The target is a bacterial protein of the DUF4085 family, a family named for having no assigned function; the sequence here may be one domain of it. The binder is a nanobody, which meets its target mainly through three loops, CDR1, CDR2 and CDR3. Residues are numbered sequentially along each chain as shown, not by an antibody scheme. Every structure and every outcome described here is computed, not measured.

Target sequence: MINRIYQNKLGVTKFNKYFSYLKDIRDEIDPYIYEFFSDERKYQLRGEKTLHDSWIQDFKISRELKTVENTNSSIELRLLLADWENVLILNYYDAFFEKIPLEIFDEQHLQNDLLVHELQWDQQTKRYRHIICFDNDVDLVINFAAFKYSYINAKQI

Starting nanobody: QVQLVESVGGLVQPGDSLRLSCAASGPDFDEYSFAWFRQVPGKEREFVSHIRASGRTKYADSVEGRFTISRDSAKRTVYLQMNTLAPEDTAAYYCAASEGYIRRPREPSYYTSWGQGTLVTVSS

Backbone model:
């Protein structure tokens, strides 16, 4: 369900529509989220900050059951970056998976490479969607209200 | 557009090693993903190995641990090091490439450029 990141006729992935879209919604969304997703380094084929070619290291869903009407969930997604040295930790708050393929639980599918990812903003609900595409059609869609991230060294022992 | 030329293959004995190379001519070598496929007459092409622009690699189960794919930007060349060769490795080996991201790296139809192939024969 990526629709602003696209491949042209030669198969080259283009980001111009997507970064233009982010600029158009900049004043409507959280500046912290804007700064993460508008950073071109998060999309490069190589680099220390890119999500490209990362693997899912693990993820955790935490749920608070406060009342029948008011259930909060958070998702933590850990990505082992392509350099094999760093982990990007993505924390999504008031969040749920809109799409999580069953194949993600197969050990071999945890080694699928992240290809591209896209932020979408829904002005009416005031919610975000993070669409994350891996190779072999393994895709995640996370709906969320708030977001944090951090980079850590995977060899911190 | 990238053009691909494989090295000469060879005839080897079981247990031998052989290294194939694939010279990639054209601009933007670092923007390409590369793969090796192989084909035995009468059978479909079989995925062997893939290397992304980042250097991330994938292998078919039948060759993992024995074969190594690598790339050298300075020489604009992709390699396949084949160790512990067995008669079942006998095939025509093809280098393949595509610019940018490949959604299904194990599928031949996702590659836009192909070498002409080189024969590797492992005697029985």
């Amino acid at each position: 369900m990526i629709n602003r990141i696209y491949q042209n006729k030669l198969g080259v992935t283009k980001f111009n529509k997507y970064f233009s879209y982010l600029k158009d919604i900049r004043d409507e969304i959280d500046p912290y989220i804007y700064e993460f997703f508008s950073d071109e380094r998060k999309y490069q084929l190589r680099g220390e900050k890119t999500l490209h070619d990362s693997w899912i290291q693990d993820f955790k869903i935490s749920r608070e059951l406060k009342t029948v009407e008011n259930t909060n969930s958070s998702i933590e997604l850990r990505l082992l970056l392509a350099d094999w040295e760093n982990v990007l930790i993505l924390n999504y708050y008031d969040a749920f998976f809109e799409k999580i393929p069953l194949e993600i639980f197969d050990e071999q599918h945890l080694q699928n490479d992240l290809l591209v990812h896209e932020l979408q903003w829904d002005q009416q609900t005031k919610r975000y969607r993070h669409i994350i595409c891996f190779d072999n059609d393994v895709d995640l869609v996370i709906n969320f209200a708030a977001f944090k991230y951090s980079y850590i060294n995977a060899k911190q022992i | 557009q990238v053009q691909l030329v494989e090295s000469v293959g060879g005839l080897v004995q079981p247990g031998d090693s052989l290294r194939l190379s694939c010279a990639a001519s054209g601009p933007d070598f670092d923007e390409y993903s590369f793969a090796w496929f192989r084909q035995v007459p009468g059978k479909e092409r079989e995925f062997v190995s893939h290397i992304r622009a980042s250097g991330r690699t994938k292998y078919a189960d039948s060759v993992e641990g024995r074969f190594t794919i690598s790339r050298d930007s300075a020489k604009r060349t992709v390699y396949l090091q084949m160790n512990t060769l067995a008669p079942e490795d006998t095939a025509a080996y093809y280098c393949a490439a595509s610019e940018g991201y490949i959604r299904r790296p194990r599928e031949p139809s996702y590659y836009t450029s192909w070498g002409q192939g080189t024969l590797v024969t492992v005697s029985s």

The site lies mostly on the target's strands and the loops beside them. Much of it is acidic: Asp53, Asp113, Asp135, Asp137 and Asp139. Beside these lie Leu45, Arg46 and a less charged stretch including Val12, Thr13, Leu115 and Val116. In the starting model, the binder's Arg52, Arg56 and Lys58 (CDR2) and Arg103 and Arg104 (CDR3) face the aspartates, while its Tyr101 lies against Thr13, Leu115 and Val116.

### Mutant 1: positions 52, 58 and 99

The substitutions are Arg52 to Ile and Lys58 to Ile in CDR2, and Glu99 to Arg in CDR3. Together they are predicted to diminish binding, so the starting design remains the best design so far. Arg52 forms salt bridges with target Asp53, Asp113 and Asp135, and Lys58 with the last two; Glu99 touches Val12. The mutant has no reliable modelled pose. A likely reason is that isoleucine, being uncharged, cannot pair with the aspartates.

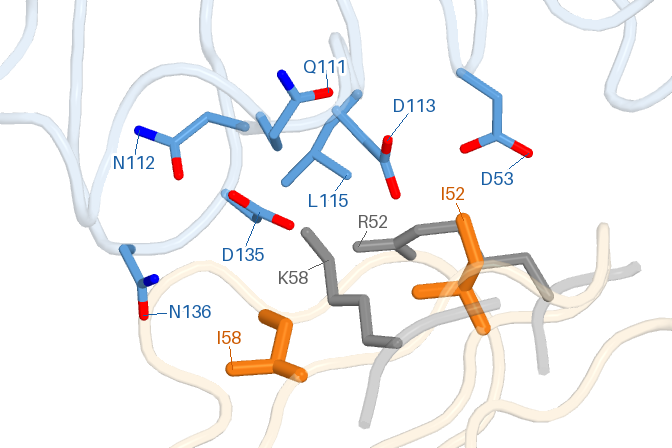
Arg52 to Ile and Lys58 to Ile near target Asp53, Asp113 and Asp135, with old side chains gray, new ones orange and the target's residues blue. The close-ups each come from a single predicted structure, whose polar contacts are dashed; the description keeps to bonds found in a majority of the models.

### Mutant 2: positions 31, 56 and 102

This mutant combines Glu31 to Tyr (CDR1), Arg56 to Lys (CDR2) and Ile102 to Leu (CDR3). It is predicted to boost binding by a large margin, and all three substitutions are carried forward. Glu31 only grazes target Leu45, whereas Tyr31 rests firmly against it, perhaps because its ring offers more surface. Lys56 keeps the salt bridge with Asp113 and adds contact with Ala82. Residue 102 hardly changes, while the unaltered Glu99 gains hydrogen bonds to Gln7 and Thr13. Which substitution matters most is unresolved.

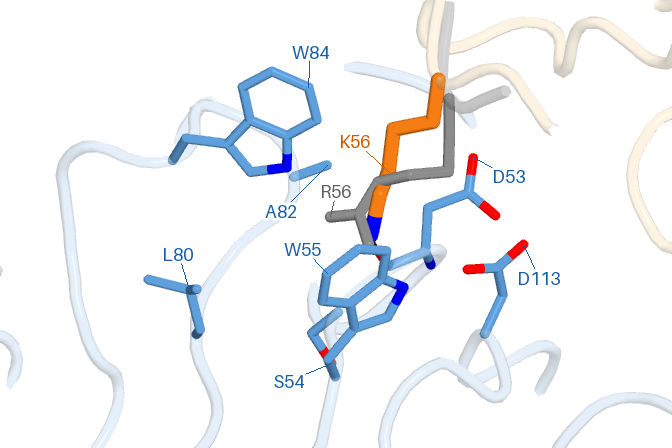
Arg56 to Lys near target Asp53, Trp55, Ala82 and Asp113.

### Mutant 3: positions 52 and 100

Here Arg52 to Ser is joined by Gly100 to Gln in CDR3. Binding is predicted to diminish greatly, and the best design so far stands. Ser52 merely brushes Asp53, and the salt bridges to Asp53, Asp113 and Asp135 vanish. Gln100 gains a hydrogen bond to Gln7, but Glu99 loses its own to Gln7 and Thr13. Serine is probably too short, and lacks the charge, to replace arginine among these aspartates.

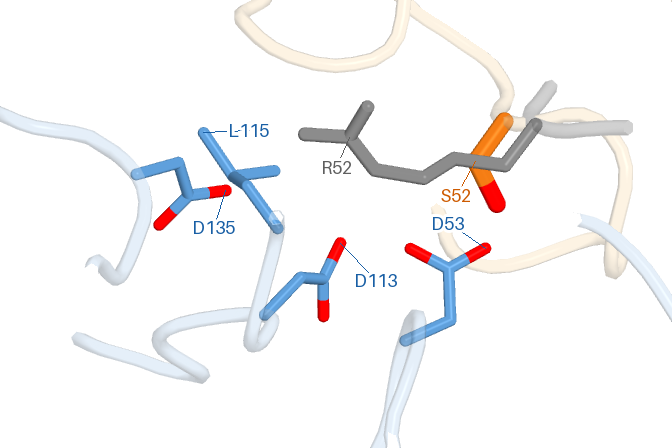
Arg52 to Ser near target Asp53, Asp113 and Asp135.

### Mutant 4: positions 31, 100 and 101

The three substitutions are Tyr31 to Phe, Gly100 to Asn and Tyr101 to Pro. The set is predicted to diminish binding severely and is not kept. In the best design so far, Tyr101 nestles among target Thr13, Phe15, Leu45, His52 and Val116 and hydrogen-bonds to the backbone of Tyr43. The mutant's pose is too uncertain to show what replaces this. Proline has no aromatic ring to fill the same place, which may account for part of the loss.

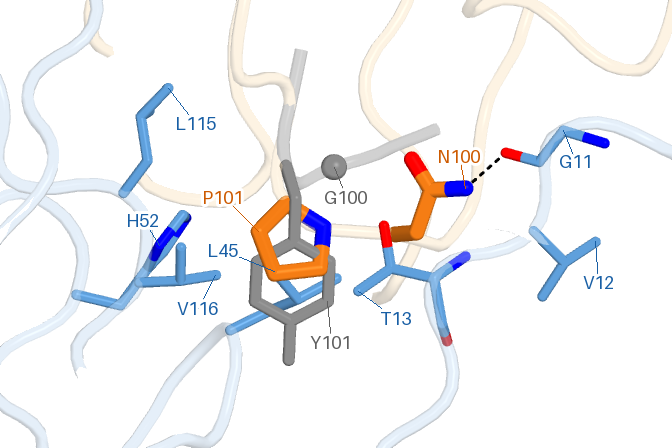
Tyr101 to Pro and Gly100 to Asn near target Thr13, Leu45, His52 and Val116.

### Mutant 5: positions 30, 54 and 103

Asp30 to Trp, Ser54 to Trp and Arg103 to Tyr are made together. The prediction is much diminished binding, leaving the best design so far unchanged. Before the change, Asp30 contacts Arg46, Ser54 hydrogen-bonds to Asp53, and Arg103 forms salt bridges with Asp137 and Asp139. No dependable pose follows. One plausible cause is that tyrosine lacks the positive charge Arg103 offers those aspartates.

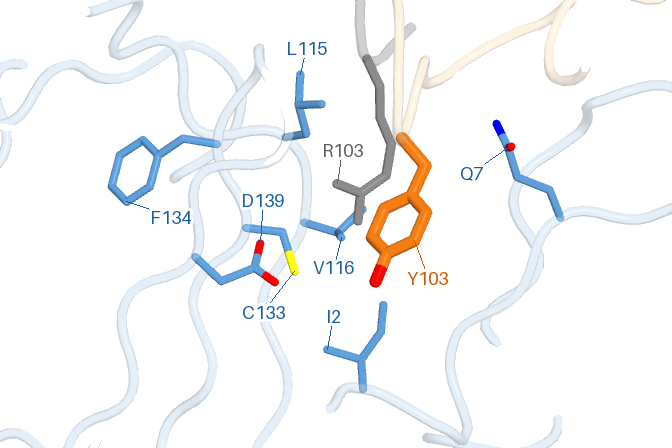
Arg103 to Tyr near target Leu115, Val116, Phe134 and Asp139.

### Mutant 6: positions 100 and 103

This pair is Gly100 to Val and Arg103 to Pro. It too is predicted to diminish binding by a wide margin, and neither substitution is retained. Gly100 makes only slight contact with Leu45 and His52, whereas Arg103 lies on Leu115 and bridges to Asp137 and Asp139. The new pose cannot be trusted in detail, but proline, like tyrosine, brings no charge to this acidic spot.

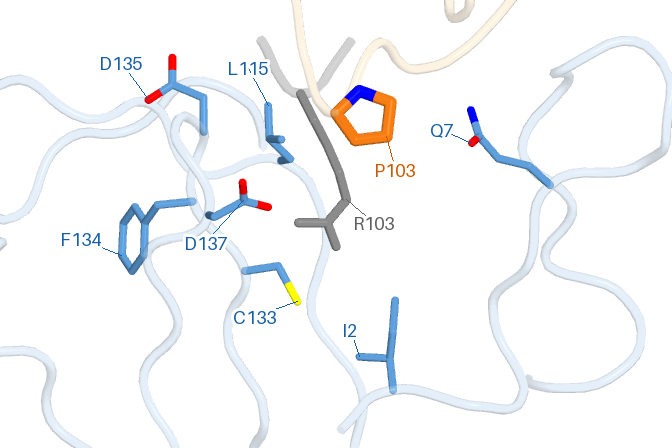
Arg103 to Pro near target Leu115, Phe134, Asp135 and Asp137.

### Mutant 7: positions 56 and 105

Lys56 to Arg restores the starting residue in CDR2, and Pro105 to His alters CDR3. The pair is predicted to boost binding, and both substitutions join the best design so far. Arg56 hydrogen-bonds to the backbones of Asp53 and Leu81 but gives up the salt bridge with Asp113. His105 hydrogen-bonds to Asp135 through both its side chain and its backbone, where Pro105 made only slight contact. Histidine's polar side chain probably suits this aspartate better, though the two effects are not separated.

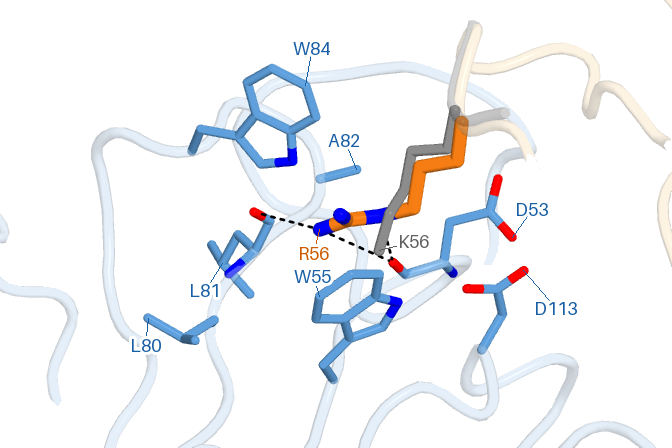
Lys56 to Arg near target Asp53, Trp55, Leu81 and Asp113.

### Mutant 8: positions 101, 102 and 103

Three neighbours in CDR3 change: Tyr101 to Pro, Leu102 to Ile and Arg103 to Tyr. Binding is predicted to diminish sharply, so the previous residues stay. The best design so far has Tyr101 among Thr13, Phe15, Leu45, His52 and Val116, with Arg103 paired to Asp137 and Asp139. The mutant yields no confident arrangement. Losing an aromatic ring and a positive charge at once is a reasonable explanation, but the shares cannot be divided.

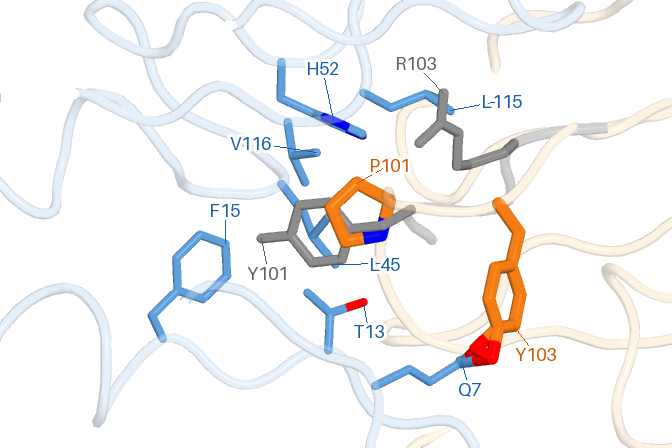
Tyr101 to Pro and Arg103 to Tyr near target Thr13, Leu45, Leu115 and Val116.

### Mutant 9: positions 30 and 54

The substitutions are Asp30 to Glu and Ser54 to Asn. As a pair they are predicted to diminish binding, and the best design so far is kept. Asn54 preserves the contact and hydrogen bond with Asp53. Glu30, although still acidic, barely reaches Arg46, with which Asp30 forms a salt bridge. Ala53 also loses Leu45, and His105 loses its backbone hydrogen bond to Asp135. The longer glutamate may fit less well beside Arg46.

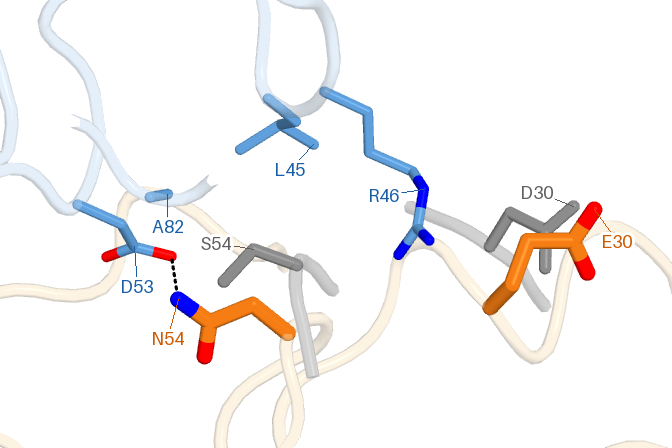
Ser54 to Asn and Asp30 to Glu near target Leu45, Arg46 and Asp53.

### Mutant 10: positions 101 and 104

Tyr101 to Thr and Arg104 to Tyr are tested together in CDR3. They are predicted to diminish binding greatly and are set aside. Thr101 keeps Val116 and hydrogen-bonds to Thr13, but loses Phe15, Leu45, His52 and the Tyr43 backbone. Tyr104 still hydrogen-bonds to Asp137, without the former salt bridge. Threonine's smaller, non-aromatic side chain probably covers too little of the target.

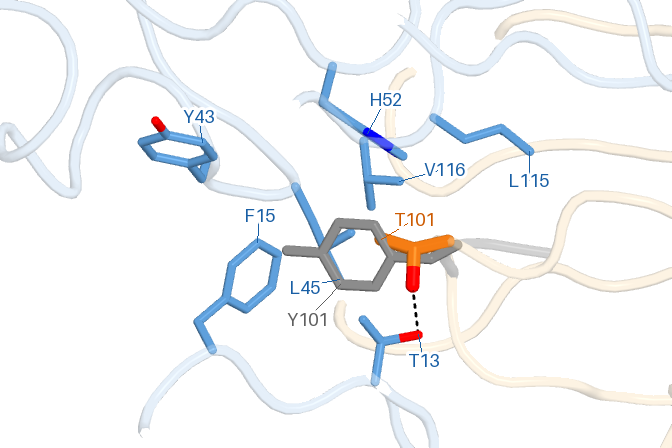
Tyr101 to Thr near target Thr13, Tyr43, Leu45 and Val116.

### Mutant 11: positions 52, 56 and 104

This mutant carries Arg52 to Tyr, Arg56 to Pro and Arg104 to Tyr. The result is a large predicted drop in binding, and the best design so far holds its place. The three arginines had faced Asp53, Asp113, Asp135 and Asp137, by salt bridges or hydrogen bonds. No firm pose emerges for their replacements. Removing three positive charges from an acidic surface is the simplest explanation.

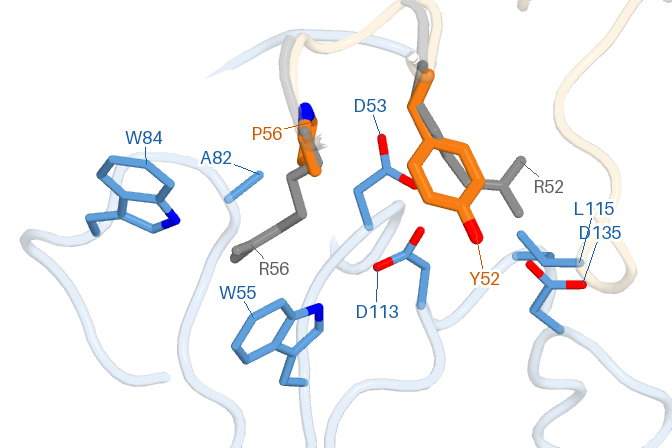
Arg56 to Pro and Arg52 to Tyr near target Asp53, Trp55, Asp113 and Asp135, with the mutant laid onto the earlier design's pose.

### Mutant 12: positions 53, 54 and 103

Ala53 to Phe, Ser54 to Arg and Arg103 to Phe come together here. Binding is predicted to diminish strongly, and none is carried forward. Phe53 moves from Leu45 to Arg46, Arg54 leaves Asp53 for Ala82, and Phe103 sits on Val116 without the salt bridges to Asp137 and Asp139. The whole pose shifts, so no contact change can be read alone; the lost charge at 103 is a likely contributor.

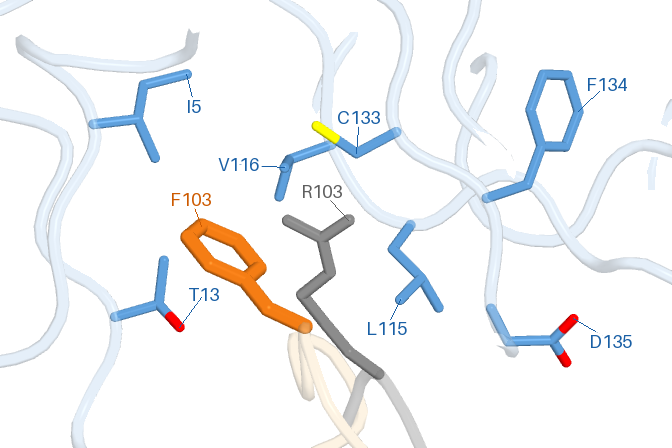
Arg103 to Phe near target Leu115, Val116, Phe134 and Asp135.

### Mutant 13: positions 53, 104 and 105

The trio is Ala53 to Trp, Arg104 to Asn and His105 to Tyr. It is predicted to diminish binding markedly, so the best design so far persists. Ala53 touches Leu45, Arg104 bridges to Asp137, and His105 hydrogen-bonds to Asp135. What the new side chains do is unclear, as the pose is unreliable. Neutral asparagine cannot restore the salt bridge to Asp137, which may be part of the problem.

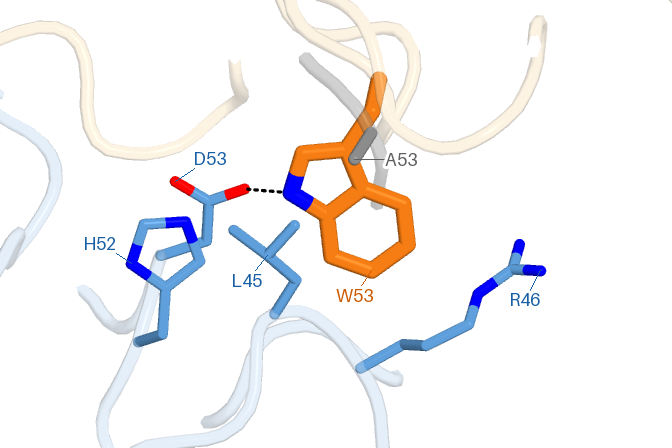
Ala53 to Trp near target Leu45, Arg46, His52 and Asp53.

### Mutant 14: positions 31, 54 and 110

Tyr31 to Glu returns CDR1 to its starting residue, alongside Ser54 to Asn and Tyr110 to Lys. The combination is predicted to boost binding, and all three substitutions are carried forward. Glu31 keeps contact with Leu45 and adds a salt bridge with Arg46, a sensible match of opposite charges. Asn54 retains the hydrogen bond to Asp53. Residue 110 has no steady target contact before or after, so its contribution is unknown.

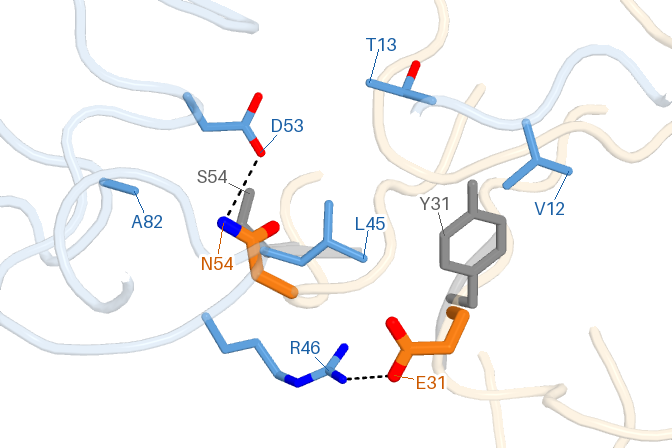
Ser54 to Asn and Tyr31 to Glu near target Leu45, Arg46 and Asp53.

### Mutant 15: positions 30, 54 and 58

Asp30 to Lys, Asn54 to Arg and Lys58 to Thr form this mutant. Predicted binding is greatly diminished, and the best design so far is unaffected. Lys30 keeps the backbone hydrogen bond to Arg46. Arg54 abandons Asp53 for Arg46, Ala82 and the Gly47 backbone, while Thr58 loses both the Gln111 backbone and the salt bridge with Asp113. Threonine's short, neutral side chain is a poor stand-in for lysine here.

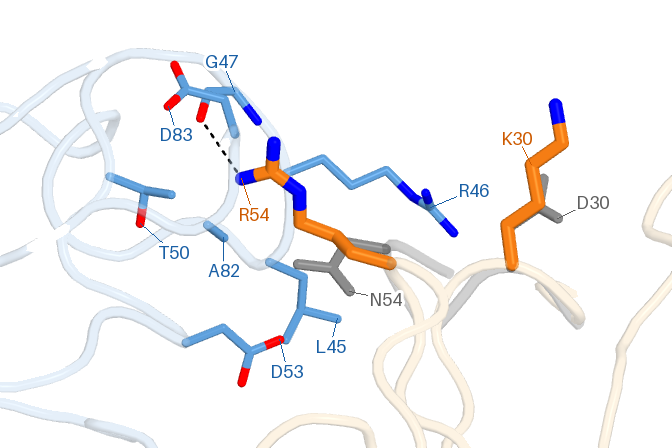
Asn54 to Arg and Asp30 to Lys near target Arg46, Gly47, Asp53 and Ala82.

### Mutant 16: positions 53 and 101

The pair is Ala53 to Gly and Tyr101 to Asn. It is predicted to diminish binding heavily and is not adopted. Ala53 contacts Leu45 and hydrogen-bonds to Arg46 through its backbone; Tyr101 fills the space among Thr13, Phe15, Leu45, His52 and Val116. The mutant's placement is not dependable. Asparagine supplies polarity but no aromatic ring, a likely weakness at 101.

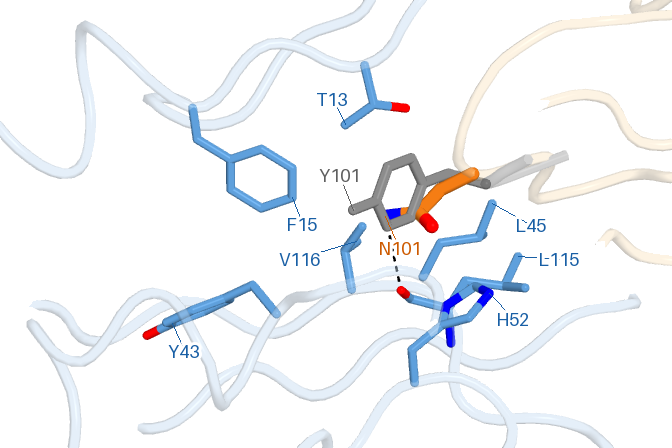
Tyr101 to Asn near target Thr13, Tyr43, Leu45 and Val116.

### Mutant 17: positions 54, 104 and 105

Asn54 to Ser, Arg104 to Gly and His105 to Pro are combined. They are predicted to diminish binding, and the best design so far remains in force. Ser54 still hydrogen-bonds to Asp53. Gly104 keeps a backbone link to Asp135 but loses the salt bridge with Asp137, having no side chain to make it. Pro105 touches Asp135 without hydrogen bonds. Lys58 regains a salt bridge with Asp135, while Arg56 loses its own with Asp113.

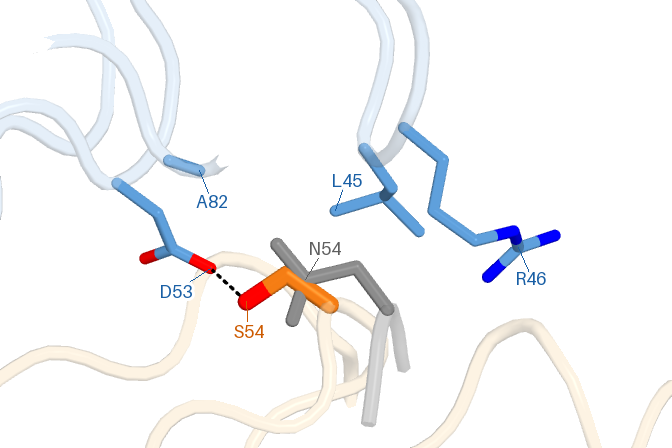
Asn54 to Ser near target Leu45, Arg46, Asp53 and Ala82.

### Mutant 18: positions 31, 56 and 99

The substitutions are Glu31 to Leu, Arg56 to Phe and Glu99 to Arg. Binding is predicted to diminish by a large margin, and all three are dropped. Glu31 pairs with Arg46 and Arg56 with Asp113, while Glu99 hydrogen-bonds to Gln7 and Thr13. No trustworthy pose shows what succeeds them. Leucine and phenylalanine cannot supply the lost charges, which plausibly hurts.

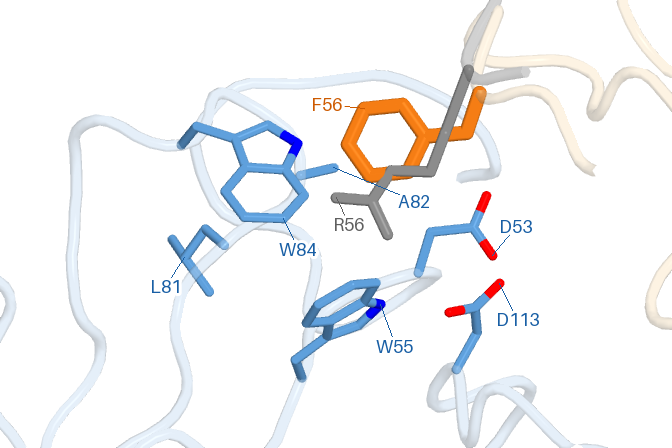
Arg56 to Phe near target Asp53, Trp55, Ala82 and Asp113.

### The final design and what the target wants

The best design overall is the mutant that gained Glu31, Asn54 and Lys110. Relative to the start it carries Ser54 to Asn, Ile102 to Leu, Pro105 to His and Tyr110 to Lys; positions 31 and 56 are back to their original residues. It is predicted to bind far better than the start, with moderate confidence in the modelled interface.

Final nanobody: QVQLVESVGGLVQPGDSLRLSCAASGPDFDEYSFAWFRQVPGKEREFVSHIRANGRTKYADSVEGRFTISRDSAKRTVYLQMNTLAPEDTAAYYCAASEGYLRRHREPSKYTSWGQGTLVTVSS

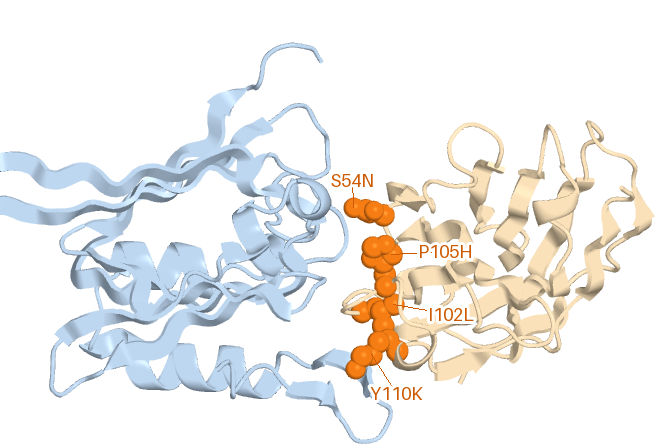
The whole final complex, with the target pale blue, the binder pale orange and the side chains that differ from the start shown as orange spheres.

Above all, the predictions favor positive charge facing the target's aspartates. Arg52, Lys58, Arg103 and Arg104 serve this role, and every neutral replacement tried there sits in a losing mutant. Position 56 accepts arginine or lysine, whereas proline and phenylalanine appear only in losing sets.

At 101 the predictions favor tyrosine, whose ring fills the space between Thr13, Leu45 and Val116; proline, threonine and asparagine all accompany large losses. Glu99 seems worth keeping for Gln7 and Thr13, since arginine there loses twice.

Around Arg46, Asp30 and Glu31 look suitable, though Tyr31 also served well against Leu45. Position 53 appears to favor alanine over glycine or large aromatics. Position 54 favors a small polar residue near Asp53: serine and asparagine both keep that hydrogen bond, and their ranking is not settled. His105 suits Asp135 better than proline or tyrosine in the sets tried, and Gly100 is best left alone.

These lessons carry a shared doubt: every mutant combines substitutions, so no single one is proven responsible. The safest reading is to preserve the basic cluster and Tyr101, avoid neutral or bulky replacements among the aspartates, and make small polar adjustments at the edges.